Editing a minibinder against a bacterial SocA family protein

A tryptophan with a proline beside it marks this site on the target, a bacterial SocA family protein. A second tryptophan and a scattering of acidic side chains complete the surface, which a 65-residue minibinder meets with two helices.

Target sequence: MTPTPNSPPYPALTIARWFVAWAEAQQADLSNLKLQKLLYYAQGYWLAKTGGPLFNGPIQAWTHGPVVPEVYHHFKAFGSSDLALGDDPFDWPEVADAPTQLLIEIWEKLGSLAAWRLRDMTHDEPPWQEHFVPDVKDLEIPHDALKRHFGALLSVG

Starting binder: MTKKKKERLKRRIKKTFANIEAYRKKAIVELESENFDAEIYSAQKKVLEALQKRFERLLKKLAKN

Predicted complex (target, then binder):
Amino acid sequence: MTPTPNSPPYPALTIARWFVAWAEAQQADLSNLKLQKLLYYAQGYWLAKTGGPLFNGPIQAWTHGPVVPEVYHHFKAFGSSDLALGDDPFDWPEVADAPTQLLIEIWEKLGSLAAWRLRDMTHDEPPWQEHFVPDVKDLEIPHDALKRHFGALLSVG
Amino acid sequence: MTKKKKERLKRRIKKTFANIEAYRKKAIVELESENFDAEIYSAQKKVLEALQKRFERLLKKLAKN
């Protein structure tokens, strides 16, 4: 049995593993911190374009920007090192063509930026600013906040 | 390389080849579609290039052992 869905929303780890596989194919560096920022942008733009989430699970406002906790903890053992799938049997067709087009676009626009640069960008954006409270950890950034911010970005075009 | 690691490498090679075949078929279908979508086709070609690079690297890794 292969319960992996053929359309969004995907398990968050499916989209995360897509980015790791893509970075490997491009021979590019990808840390856990950078992955979290790419996931945030991918979810936000997909929500704005389609009205529904690209992947399941919350995005939370942490000190160093938005984080998808399940993905963060999955790759925690890598520390600050570049991520790798190793023997992970990731199947590239699991992600449909339209989501794949978005993921490639996200990578092309943001993939060369350093993780701290992406973090700084998220700190200047309302979704994180409105949901980060210094002594209150793990506040969720709701989908409506993402839709509003990324919807406005698509409209400026 | 251990026998177990070599068998895992062969499985990755087979999976990568299957993914390449799947994307070649997708690209042909899109190219022949009445509603051709150039952005989708471009994305499919970029995935195919990434998979071909992965396939070549895996083959070289197998040959060195």

Every structure here is computed, as is every verdict on whether an edit strengthens, weakens or maintains binding; nothing is measured. Each round edits the incumbent, the best design up to that point.

1. Tyr23Glu, in the binder's first helix, scores far below the incumbent. The tyrosine lies against the target's Trp92 and Pro93, whereas the glutamate variant cannot be placed with confidence. Losing a ring and bringing negative charge to an acidic surface could both contribute.

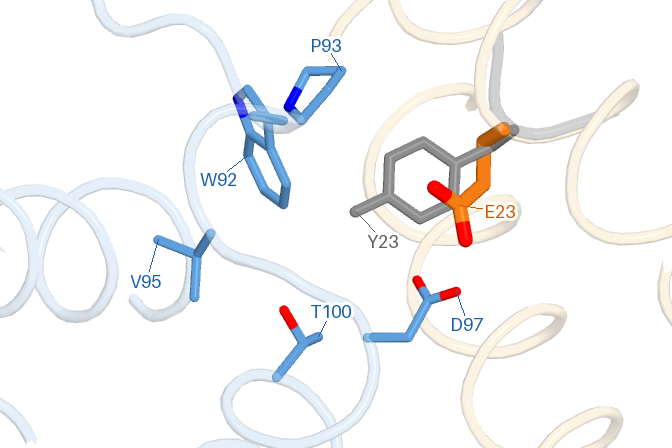
Tyr23Glu overlaid on the earlier pose near Trp92 and Pro93, with the old side chain gray, the new one orange and target residues blue. The close-ups each come from a single predicted structure, whose polar contacts are dashed; some don't hold up in repeat predictions, and the text doesn't count them.

2. Val47Phe, in the second helix, is predicted to be very harmful. Valine sits against both target tryptophans, Trp22 and Trp92, and with phenylalanine no reliable binding arrangement emerges. The space is probably too tight for a ring.

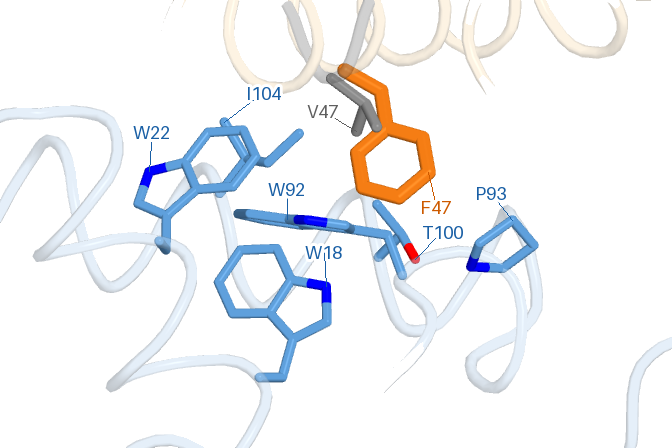
Val47Phe with the target's Trp22 and Trp92.

3. Ile40Lys is expected to hurt. Lysine keeps the second-helix isoleucine's contact with the target's Asp97 but forms no salt bridge, despite the opposite charges. Among other shifts, the binder's Gln44 loses its hydrogen bond to Asp97. A compact nonpolar side chain may simply fit better.

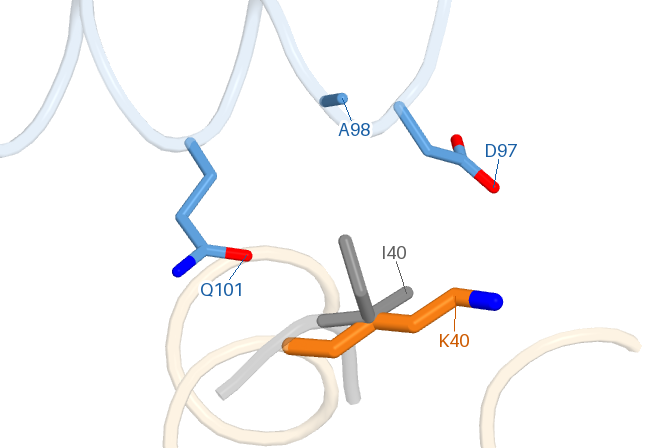
Ile40Lys beside the target's Asp97, Ala98 and Gln101.

4. Lys53Asp scores about level with the incumbent, which stays. This second-helix lysine only grazes the target's Ala25, and aspartate makes no lasting contact. The position seems peripheral enough to tolerate a charge reversal.

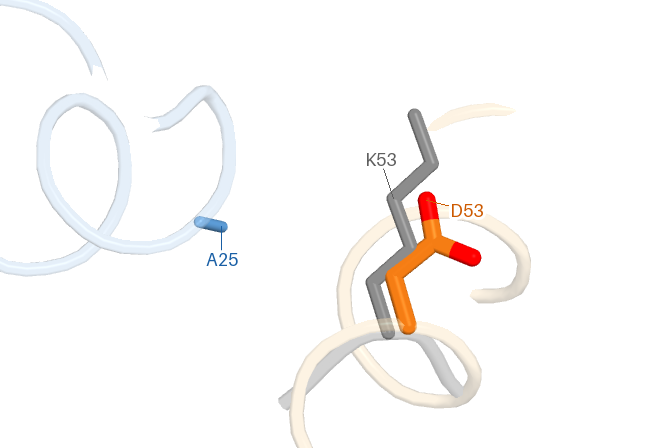
Lys53Asp near the target's Ala25.

5. Ala50Val is predicted to be harmless, but is not kept. Alanine, on the second helix, touches both target tryptophans; valine holds Trp22 and exchanges Trp92 for Ala25. The binder's Arg57 also loses its hydrogen bond to the target's Glu24 backbone. A little extra bulk apparently fits without adding anything.

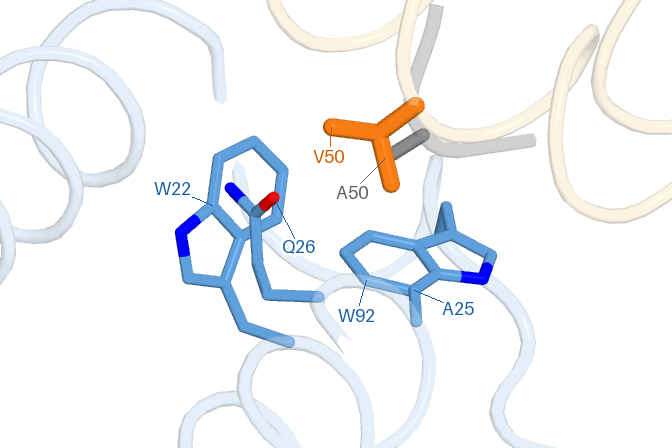
Ala50Val among the target's Trp22, Ala25, Gln26 and Trp92.

6. Gln44Leu is expected neither to help nor to hurt, and the incumbent stands. Glutamine hydrogen-bonds to the target's Asp97 from the second helix, while leucine merely brushes it. That bond looks dispensable, although new contacts from the binder's Glu39 and Ile40 to the target's Gln101 may compensate.

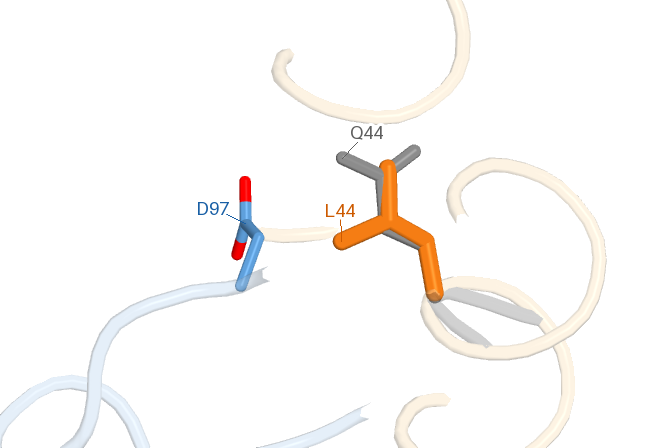
Gln44Leu next to the target's Asp97.

7. Arg8Phe, early in the first helix, scores much the same and is set aside. Phenylalanine still rests against the target's Asp87 but cannot make arginine's salt bridge. An ion pair at the rim, competing with water, may be worth little.

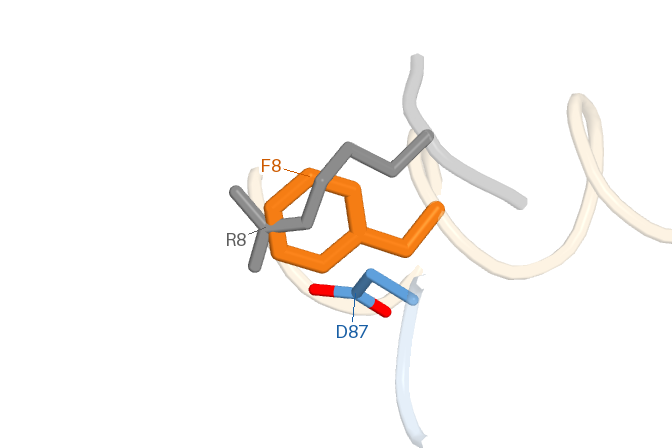
Arg8Phe against the target's Asp87.

8. Lys46Ser is predicted to be harmless, with no gain to carry forward. From the second helix, lysine reaches across the target's Ile104 and pairs with Glu108. Serine gives up both and touches Trp22. Elsewhere, the binder's Tyr23 and Val47 lose contact with Trp92 as its Arg54 gains it, so the interface seems able to resettle.

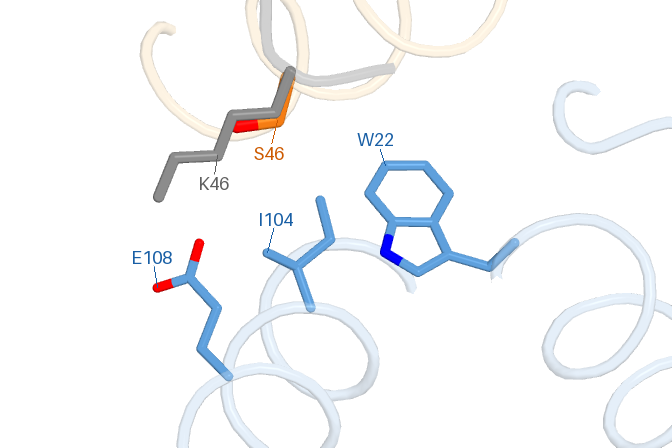
Lys46Ser with the target's Trp22, Ile104 and Glu108.

9. Lys46Ala also scores on a par with the incumbent and is not adopted. Alanine likewise trades the target's Ile104 and Glu108 for Trp22, with similar shifts around Trp92. Together, these small replacements suggest that neither lysine's reach nor its charge is essential.

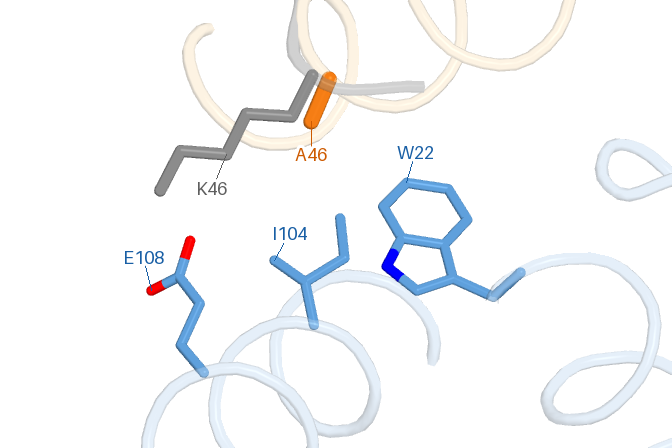
Lys46Ala with the target's Trp22, Ile104 and Glu108.

10. Leu51Gln is expected to hurt badly. Both side chains meet the target's Trp92 from the second helix, so the contacts alone do not explain the drop. The likely cost is chemical: a polar amide, which needs hydrogen-bond partners, replaces hydrocarbon against the indole.

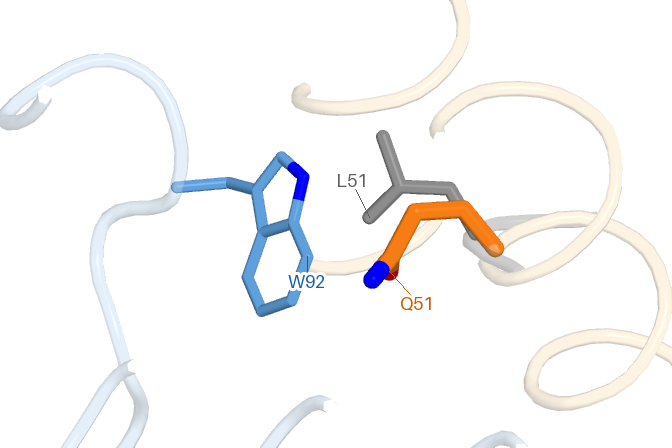
Leu51Gln against the target's Trp92.

11. Ala43Tyr falls far below the incumbent. Alanine, on the second helix, touches the target's Gln101; tyrosine extends to Ile104 and Glu105 as well, hydrogen-bonding to the latter. However, the binder's Tyr23 and Val47 lose Trp92, and its Arg8 loses nonpolar contact with Asp87. The ring may prop the surfaces apart despite its added contacts.

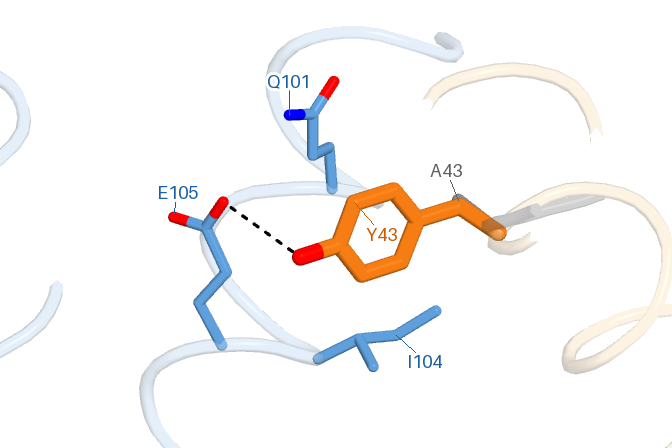
Ala43Tyr with the target's Gln101, Ile104 and Glu105.

12. Glu39Leu scores above the incumbent and takes its place. On the second helix, a hydrogen bond to the target's Gln101 becomes a nonpolar contact with the same residue, and the binder's Lys26 now also leans against Asp97. Shifts around Trp92 resemble those of the neutral Lys46 edits, so the predicted gain more plausibly comes from local packing or from removing negative charge near an acidic surface.

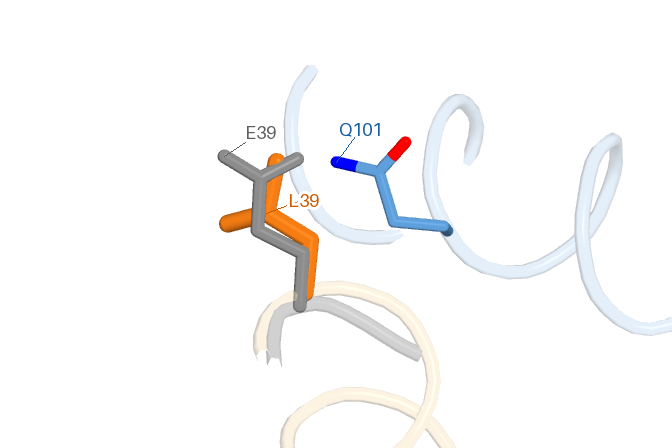
Glu39Leu beside the target's Gln101.

13. Ile40Asn, made with Leu39 in place, is predicted to be strongly harmful. Isoleucine here covers the target's Asp97 and Ala98. Asparagine keeps Asp97 and hydrogen-bonds to Gln101, but loses Ala98, while the binder's Leu39 comes away from Gln101. The new polar bond seems a poor exchange for that packing.

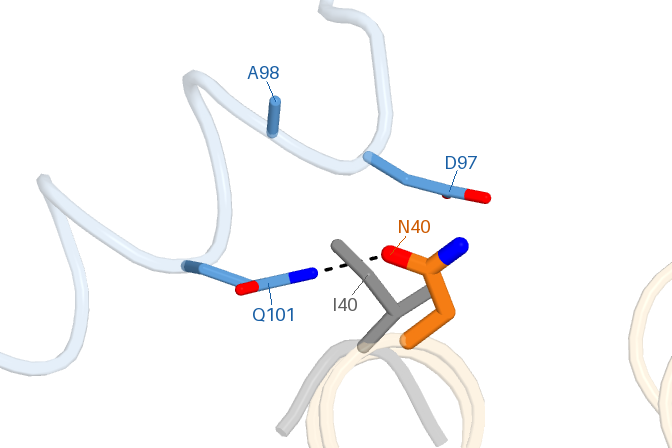
Ile40Asn with the target's Asp97, Ala98 and Gln101.

14. Ile40Leu scores below the incumbent. Leucine retains the target's Asp97, but the Ala98 contact disappears, as does the one between the binder's Leu39 and Gln101. With lysine, asparagine and even this isomer all faring worse, isoleucine's branching close to the backbone probably matters along with its hydrophobicity.

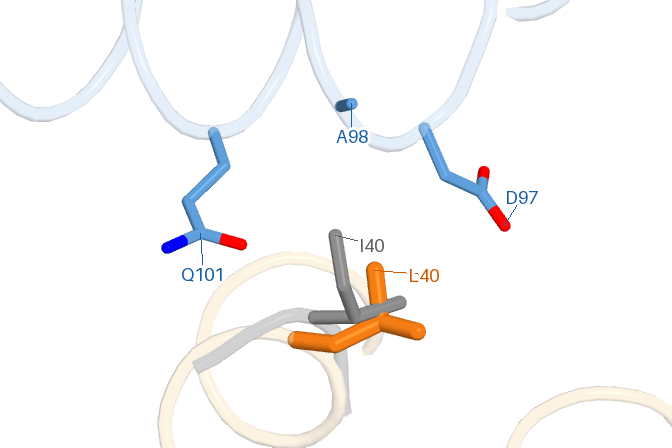
Ile40Leu with the target's Asp97, Ala98 and Gln101.

15. Ala43Leu is expected to hurt severely. Leucine adds the target's Thr100 and Ile104 to alanine's Gln101 contact, yet the binder's Lys26 and Ile40 stop pressing against Asp97. As with tyrosine, a larger side chain disturbs packing elsewhere, suggesting that the helix must approach closely here.

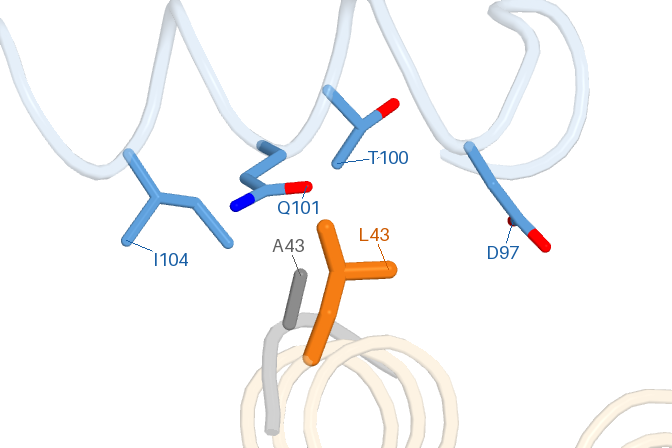
Ala43Leu among the target's Asp97, Thr100, Gln101 and Ile104.

16. Arg54Tyr is predicted to be helpful and becomes the incumbent. The second-helix arginine hydrogen-bonds to the target's Phe90 backbone and touches Trp92. Tyrosine instead lies across Glu24 and Ala25 and hydrogen-bonds to Glu24. On the binder's first helix, Asn19 leaves Asp91 and Pro93 to take over the Phe90 and Trp92 contacts, and Lys15 gains Pro89. The benefit may come from anchoring a new patch while Asn19 covers the old one.

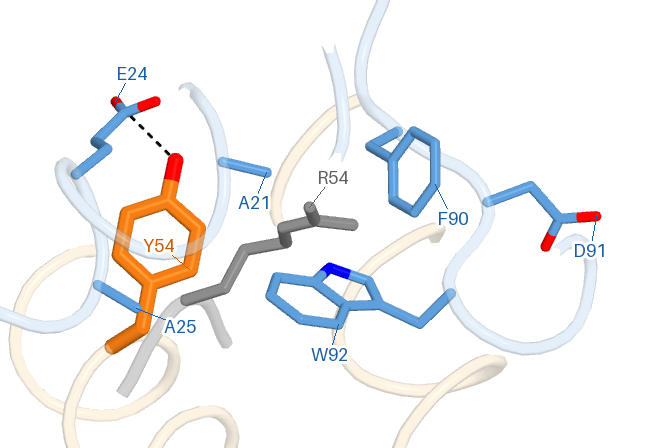
Arg54Tyr with the target's Glu24, Ala25, Phe90 and Trp92.

The best design overall carries Glu39Leu and Arg54Tyr. It scores far above the starting binder, and its interface is modelled with confidence.

Final binder: MTKKKKERLKRRIKKTFANIEAYRKKAIVELESENFDALIYSAQKKVLEALQKYFERLLKKLAKN

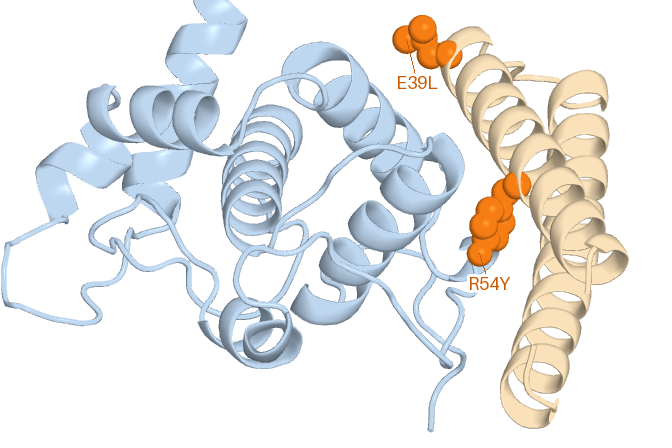
The whole final complex, target pale blue and binder pale orange, with side chains that differ from the start as orange spheres.

For this target, the predictions favor nonpolar cover for Trp92, supplied by the binder's Tyr23 and Leu51; charged or polar replacements there fare very poorly. They favor isoleucine at binder position 40 against Asp97 and Ala98, a small alanine at 43 against Gln101, and tyrosine at 54, offering both a ring and a hydrogen bond to Glu24. Leucine is preferred to glutamate at 39, and valine to phenylalanine at 47, although neither Leu39 nor Val47 shows a clear target contact in the final model.

Binder positions 8, 44, 46 and 53 accept the replacements tried, and 50 takes alanine or valine. The salt bridges from the binder's Lys15 to Asp91 and Lys26 to Asp97 persist but remain untested. What the predictions chiefly disfavor is added polarity against Trp92, replacing Ile40, and bulk at 43 or 47, even where a larger side chain reaches more of the target.